Designing a minibinder against barstar

Our chemical problem was how to hold on to a surface that offered two different things: backbone groups that need hydrogen-bond partners, and nonpolar side chains that are best kept out of water. The surface belonged to barstar, the bacterial inhibitor of the ribonuclease barnase, and the binder was a 65-residue miniprotein.

The target sequence was: MTNGSVPFKQVAIDASEIRDWPSFHAVFAKAFGFPDFYGRNMDAWIDSMTDLDDPSAGMSKVHSPPDGIVLVKVLNAKAFSKRCPEQYRALNDCSAFVNWRRLEQGSAPVLALSYHE

The starting binder was: MEELLKGRARMRDVDDEGNVINVTIYVYRVDGKYLLIEVKSNPPDFEPSPEQLSKAFKEIFKLLR

The two are predicted to dock like this:
Amino acid sequence: MTNGSVPFKQVAIDASEIRDWPSFHAVFAKAFGFPDFYGRNMDAWIDSMTDLDDPSAGMSKVHSPPDGIVLVKVLNAKAFSKRCPEQYRALNDCSAFVNWRRLEQGSAPVLALSYHE
Amino acid sequence: MEELLKGRARMRDVDDEGNVINVTIYVYRVDGKYLLIEVKSNPPDFEPSPEQLSKAFKEIFKLLR
Repeated sequence: MTNGSVPFKQVAIDASEIRDWPSFHAVFAKAFGFPDFYGRNMDAWIDSMTDLDDPSAGMSKVHSPPDGIVLVKVLNAKAFSKRCPEQYRALNDCSAFVNWRRLEQGSAPVLALSYHE
Repeated sequence: MEELLKGRARMRDVDDEGNVINVTIYVYRVDGKYLLIEVKSNPPDFEPSPEQLSKAFKEIFKLLR
């Protein structure tokens, strides 16, 4: 009996492709299928991630399952954290902000991170 | 930004070759309010099954609800 399981979806982010803010946003936009109007800033990133469970919002092609989570698998993360400390810190901080915003609205958290060296 | 560990859930298993594997989910409170959820595998290249991940997330979400 597996009732109560948390469904999830995994998205791989190859952080070796990230070297600055433009490449950070390009990599995430490609991986999540953010639309052409994506603002390529962390406020836009937060908005897109906050609505991952709502396909009708049109903010991404990747969606969390209902009551589930999106696991972001960050590949090559050790080098990324050294090369891009600002982007690394923002990824942590903004994913945490997304989860808090959702909790404030009575919704479940939606993001988890996995860092792979 | 200050991270304070709020809780964790660990699932331990053995692979087909007899090696011990761990999947651990950490939940941090960041700056006293934000919620960081981090998943770590040991060995780091171990790919947890969907069932292993779902079970671990279930335990964490009990702590949040």

Every structure and binding effect here came from computed models of the complex, and none was measured.

In the starting model, the binder's third strand made backbone hydrogen bonds from Ile37 and Val39 to target Leu113, and from Leu35 to target Ala96. Its helix laid Leu53, Phe57 and Phe61 across a nonpolar patch that included target Val6, Phe8, Ile69 and Leu71. Each mutant was built on and compared with the baseline, the best design up to that point.

Mutant 1. Ile37 to Lys changed a third-strand residue that lay against target Pro109 and Ala112 and paired with the backbone of target Leu113. The mutation appeared to impair predicted binding severely, and the baseline stood. No reliable complex emerged, so there were no new contacts to inspect. Probably a charged side chain was too costly to bury in this nonpolar spot.

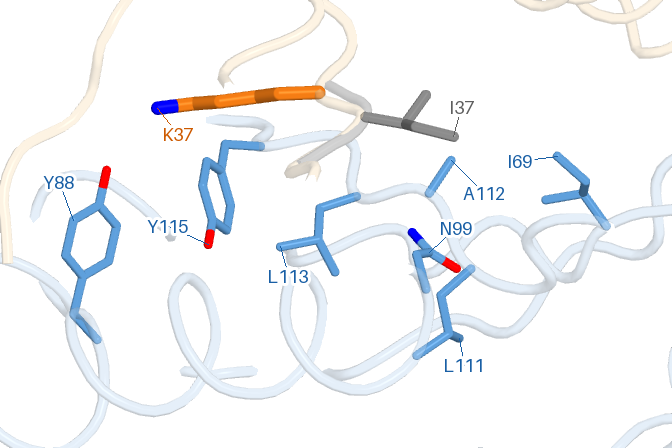
Binder Ile37 to Lys is shown near target Ile69, Ala112 and Leu113, with the old side chain gray, the new one orange and target residues blue. Only one of the repeated predictions is pictured each time, with dashes for its possible hydrogen bonds; the text counts only contacts that most of the models share.

Mutant 2. This combined Lys33 to Tyr in the third strand with Leu53 to Gln, Phe57 to Tyr and Lys58 to Gln in the helix. On the target, Lys33 had touched Trp100; Leu53, Phe8 and Leu71; Phe57, Val6, Ile69 and Ala112; and Lys58, Asn3 and Gly4. The binder was predicted to be far looser than the baseline and was dropped. It could not be placed with confidence. Added polarity at positions 53 and 57 was a plausible cause, although no mutation was isolated.

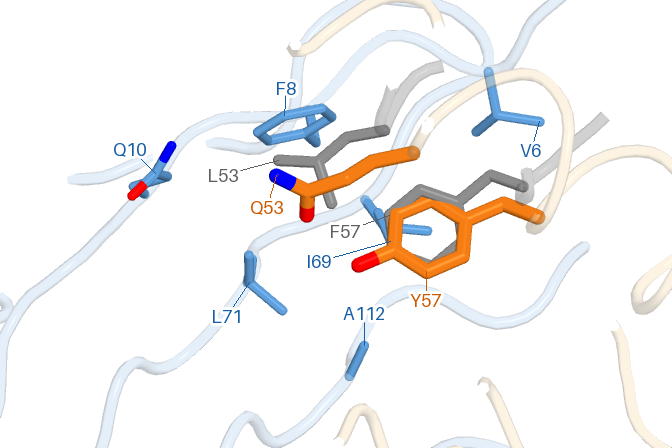
Binder Phe57 to Tyr and Leu53 to Gln are shown with target Val6, Phe8, Ile69 and Leu71.

Mutant 3. Val20 to Ile and Val23 to Ile enlarged second-strand residues that had no lasting contact with barstar. Carrying both, the binder formed a modelled interaction that roughly matched the baseline's, and neither was kept. The isoleucines also stayed off the target, which probably explained the indifference. Elsewhere, target Phe8 gained contact with binder Phe57 and lost it with binder Pro50.

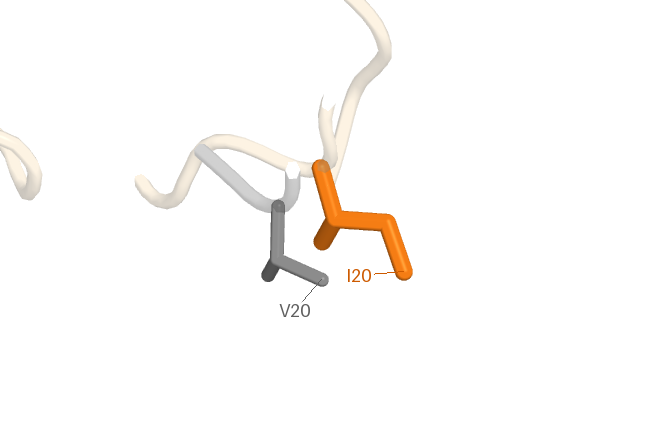
Binder Val20 to Ile is shown, with no target residue near enough to draw.

Mutant 4. Lys58 to Gly removed a helix side chain where the binder had touched target Gly4 and hydrogen-bonded to the backbone of target Asn3. The binder with glycine was a stronger predicted hit and became the baseline. Gly58 only grazed target residues 4 to 6, but binder Ser54 gained a backbone-to-backbone hydrogen bond with target Val6, and binder Phe57 reached target Phe8. Losing the bulk may have let barstar's N-terminal loop settle against the helix.

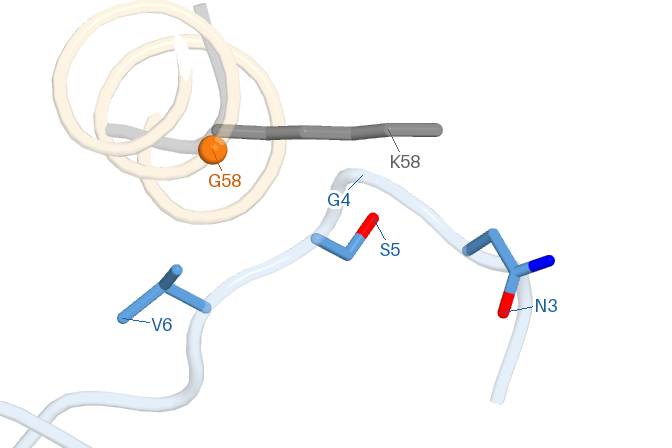
Binder Lys58 to Gly is shown beside target Asn3, Gly4, Ser5 and Val6.

Mutant 5. Phe61 to Leu altered a helix residue that rested on target Val6, Ile69, Ala108 and Pro109. In the models, it appeared to impair binding, so the baseline stayed. Leucine held on to Val6 and Pro109 but lost Ile69 and Ala108. In this background, the smaller side chain seemingly covered too little of the patch.

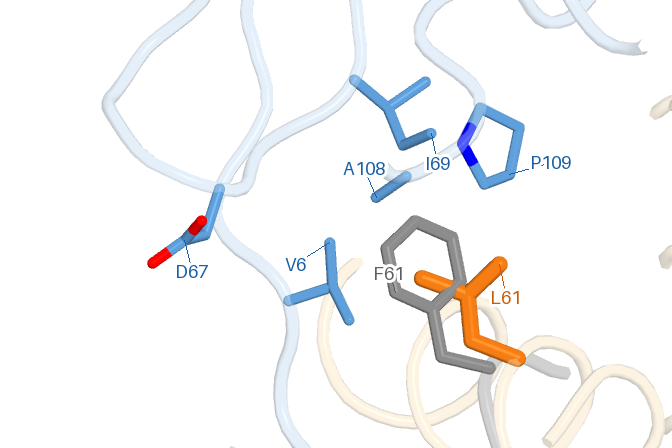
Binder Phe61 to Leu is shown with target Val6, Ile69, Ala108 and Pro109.

Mutant 6. Met11 to Gln and Ile21 to Val fell in the first and second strands, where neither original residue steadily touched the target. The prediction was a much looser binder than the baseline, and the pair was discarded. With no dependable complex, contacts offered no explanation. One possibility was damage to the binder's own nonpolar packing.

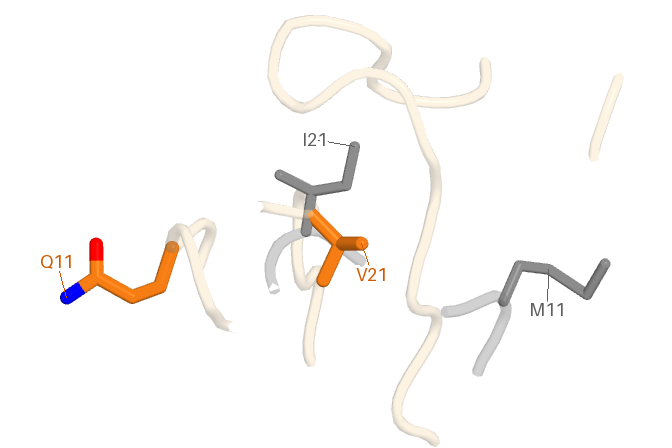
Binder Met11 to Gln and Ile21 to Val are laid onto the earlier design's pose, with no target residue close enough to draw.

Mutant 7. Phe46 to Tyr, in a loop, came with Ala56 to Gly, in the helix. Neither old residue had a persistent partner on barstar. Carrying these mutations, the binder formed a stronger computed interaction than the baseline and replaced it. Both new residues remained off the target, while binder Leu53 recovered the contact with target Leu71 seen at the start. A small shift of the helix was conceivable, but neither mutation could be credited alone.

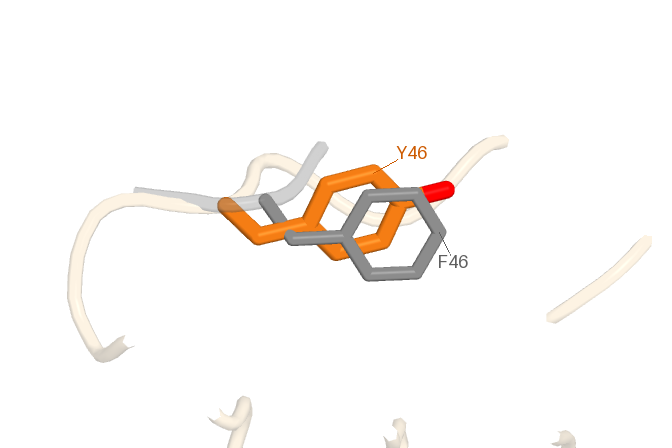
Binder Phe46 to Tyr is shown, with no target residue within drawing range.

Mutant 8. Pro50 to Lys and Leu53 to Ser changed the early helix, where both residues touched target Phe8 and Leu53 also met target Leu71. The binder with this pair was a far weaker predicted hit and was set aside. Both new residues still reached Phe8, but position 53 lost Leu71. Binder Val39 gained a hydrogen bond to target Ser114, and binder Asp45 engaged target His116 and Glu117. These gains apparently could not offset lost nonpolar cover, the loss of proline, or both.

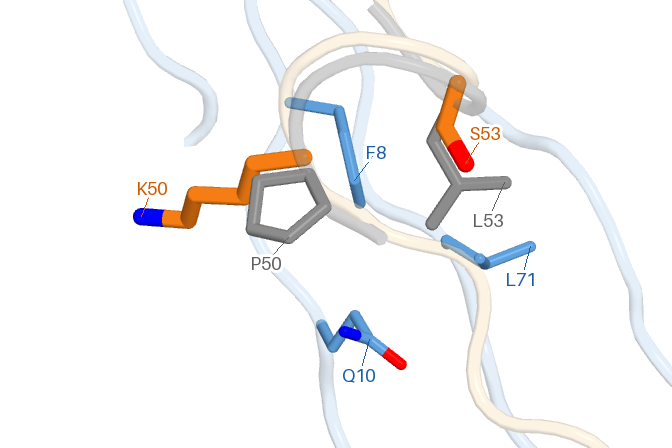
Binder Leu53 to Ser and Pro50 to Lys are shown with target Phe8, Gln10 and Leu71.

Mutant 9. Leu64 to Val shortened a residue near the helix end that leaned on target Pro109. It appeared to have essentially no effect on predicted binding, and the baseline was unchanged. Valine made the same contact, suggesting that either side chain was long enough.

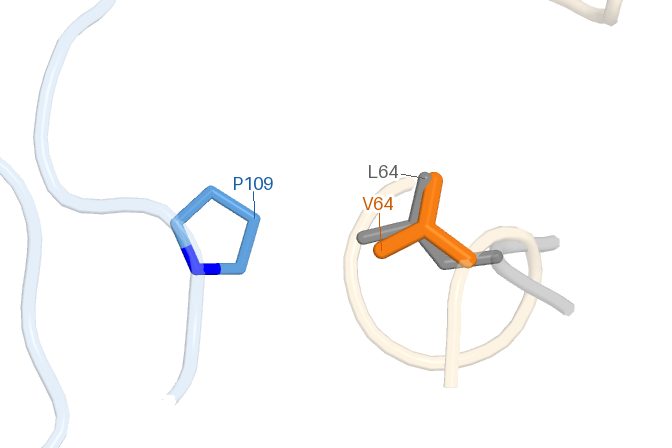
Binder Leu64 to Val is shown beside target Pro109.

Mutant 10. Here Val27 to Leu, Leu36 to Lys, Phe61 to Leu and Leu64 to Val came together. Val27, in the second strand, had no steady partner on barstar, and Leu36, in the third, only brushed target Asn92, Ser95, Ala96 and Leu113. Phe61 covered target Val6, Ile69, Ala108 and Pro109, the last shared with binder Leu64. The binder was predicted to be tighter, and all four mutations entered the baseline. Leu27 stayed off the target, and Lys36 skimmed target Asn92 and Ala96. Leu61 retained target Ile69 this time, along with Val6 and Pro109, while Val64 added target Leu103. Binder Glu38 gained target Tyr115, although binder Leu35 and Ile37 lost some packing, notably on target Pro109. Since Leu61 alone had been unfavorable and Val64 alone neutral, the gain presumably came from the other mutations or from the combination.

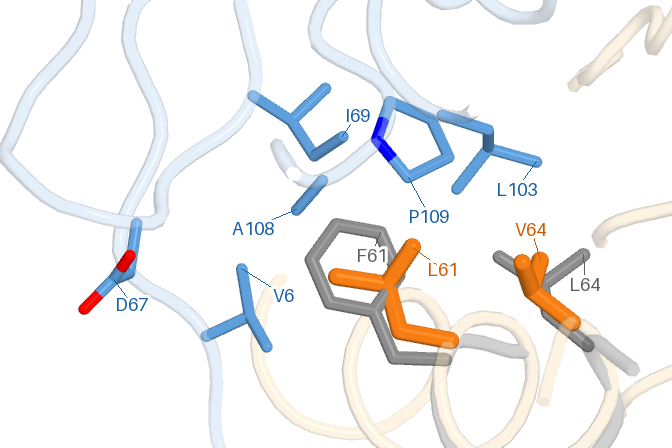
Binder Phe61 to Leu and Leu64 to Val are shown with target Val6, Ile69, Leu103 and Pro109.

Mutant 11. Met11 to Gln now came alone, at a first-strand position without stable target contact. It appeared to impair modelled binding drastically and was not kept. Again no trustworthy complex formed. This mutation could therefore have accounted for mutant 6, perhaps because methionine supported the binder's fold.

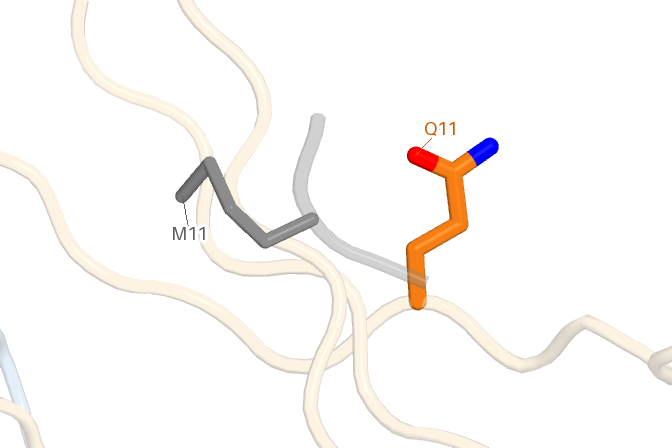
Binder Met11 to Gln is laid onto the earlier design's pose, with no target residue near enough to draw.

Mutant 12. Gly7 to Ala changed a first-strand residue off the interface, and Lys36 to Leu replaced one that lightly touched target Asn92 and Ala96. The binder came out far looser in the prediction, so the baseline held. Ala7 made no steady target contact, Leu36 settled on target Leu113, and binder Leu53 lost target Leu71. Alanine may have strained the fold, or leucine may have shifted the docking, and the two could not be separated.

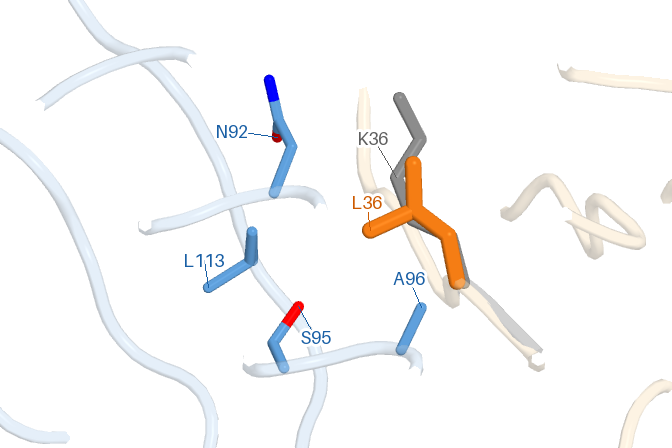
Binder Lys36 to Leu is shown with target Asn92, Ser95, Ala96 and Leu113.

Mutant 13. Glu3 to Met removed a charge from the first strand, at a residue with no regular contact with barstar. Carrying it, the binder formed a weaker predicted interaction than the baseline, which stayed in place. Methionine found no target partner either, so the contacts did not explain the result.

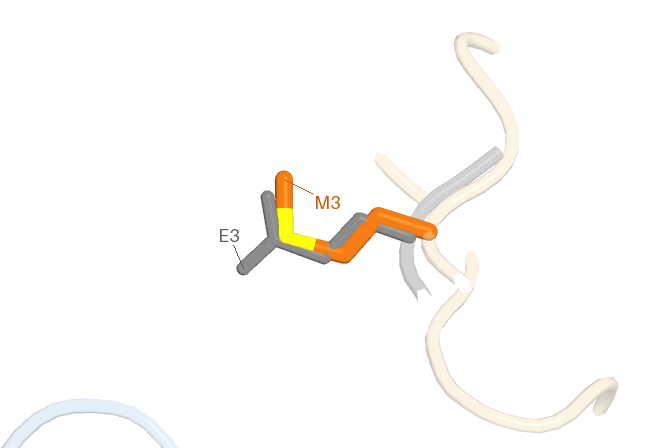
Binder Glu3 to Met is shown, with no target residue close enough to appear.

Mutant 14. Ser54 to Ala and Val64 to Phe both lay in the helix. Ser54 had touched target Phe8 and bonded to the backbone of target Val6 through its hydroxyl and its own backbone, while Val64 met target Leu103 and Pro109. The binder with these mutations was a much weaker computed hit and was dropped. The packing partners and backbone pairing survived, but the hydroxyl's hydrogen bond was gone. That loss was a likely contributor, though crowding by Phe64 could also have mattered.

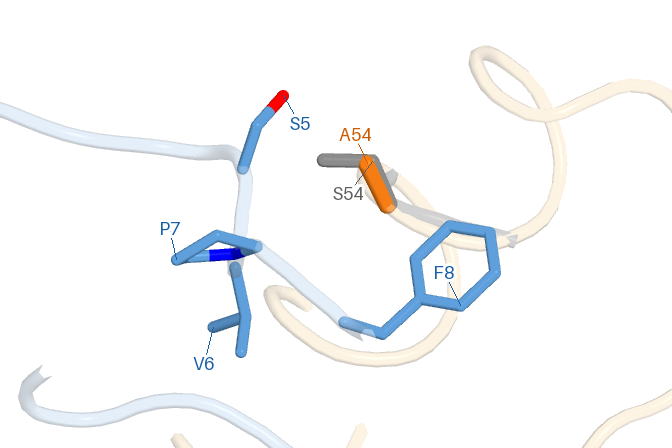
Binder Ser54 to Ala is shown beside target Ser5, Val6, Pro7 and Phe8.

Mutant 15. This combined Ala9 to Gln, Lys36 to Leu, Glu38 to Leu and Pro50 to Asp. Ala9, in the first strand, was off the interface. On the target, Lys36 grazed Asn92 and Ala96, Glu38 touched Tyr115, and Pro50 touched Phe8. The set appeared to impair predicted binding and was not carried forward. Gln9 stayed off the target, and Asp50 kept Phe8. Both leucines reached target Leu113, with Leu36 also against Asn92 and Leu38 against Tyr115. Binder Leu35 regained target Pro109, but binder Leu53 lost target Leu71, as in mutant 12. Extra packing along the strand may have come at the helix's expense.

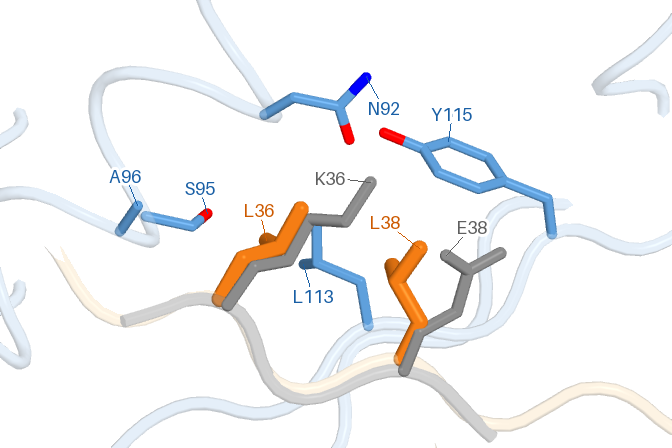
Binder Lys36 to Leu and Glu38 to Leu are shown with target Asn92, Leu113 and Tyr115.

Mutant 16. Lys6 to Arg exchanged basic residues at a first-strand position with no sustained target contact. The binder was predicted to be on par with the baseline, which was retained. Arginine also stayed clear of barstar, and with the charge preserved, probably little changed.

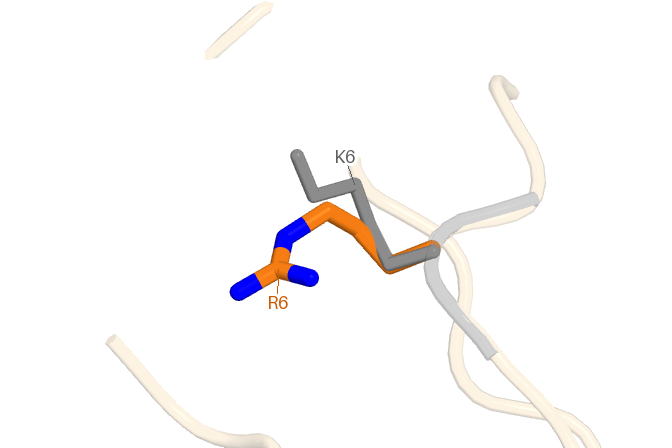
Binder Lys6 to Arg is shown, with no target residue near enough to include.

Mutant 17. Glu38 to Gln changed the third-strand neighbor of target Tyr115, and Phe57 to Leu changed the helix residue spanning target Val6, Phe8, Ile69, Leu71 and Ala112. Carrying both, the binder formed a weaker modelled interaction than the baseline and was not kept. Gln38 still touched Tyr115, whereas Leu57 lost Leu71 and Ala112. The missing aromatic ring was the likelier cause, though it was not tested alone.

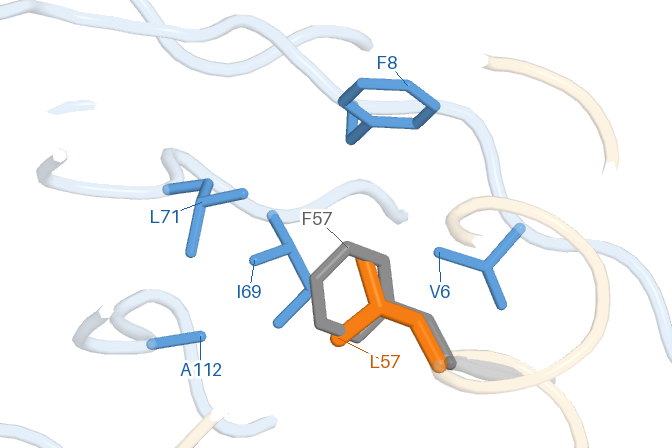
Binder Phe57 to Leu is shown with target Val6, Phe8, Ile69, Leu71 and Ala112.

The best design overall was mutant 10, which had a confidently modelled interface and was predicted to bind far better than the start. It carried Val27 to Leu, Leu36 to Lys, Phe46 to Tyr, Ala56 to Gly, Lys58 to Gly, Phe61 to Leu and Leu64 to Val.

Its sequence was: MEELLKGRARMRDVDDEGNVINVTIYLYRVDGKYLKIEVKSNPPDYEPSPEQLSKGFGEILKLVR

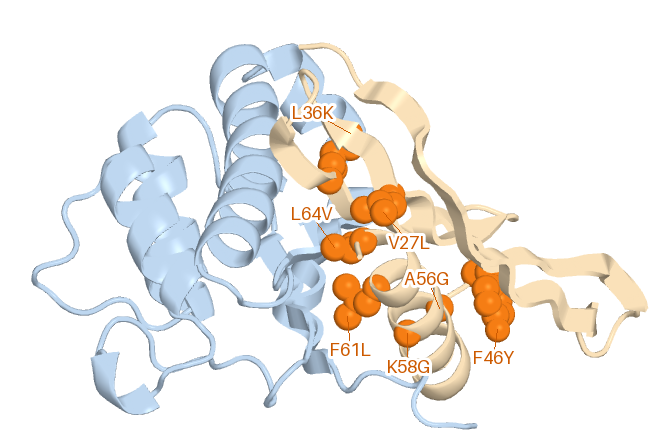
The whole final complex is shown with the target pale blue, the binder pale orange and the side chains that differ from the start as orange spheres.

So what did barstar want from a binder? The predictions favored a strand whose backbone paired with target Ala96 and Leu113 through binder positions 35, 37 and 39, with a nonpolar side chain at 37. Around it, binder Tyr34 lay against target Phe97 and Trp100, and binder Glu47 formed a salt bridge with target Lys73, though neither was varied.

Along the binder's helix, they favored leucine at 53 and phenylalanine at 57 over target Phe8 and Leu71, and serine at 54 to bond with the backbone of target Val6. Those preferences were inferred from combined mutations, whereas glycine at 58 helped by itself. Positions 61 and 64 suited nonpolar residues near target Pro109: leucine or valine served at 64, and leucine at 61 was favored only alongside other changes.

The predictions argued against lysine at binder position 37, and against combinations that made 53 or 57 more polar or restored leucine at 36. They also disfavored Met11 to Gln and Glu3 to Met, so a residue that missed the target was not necessarily free to change.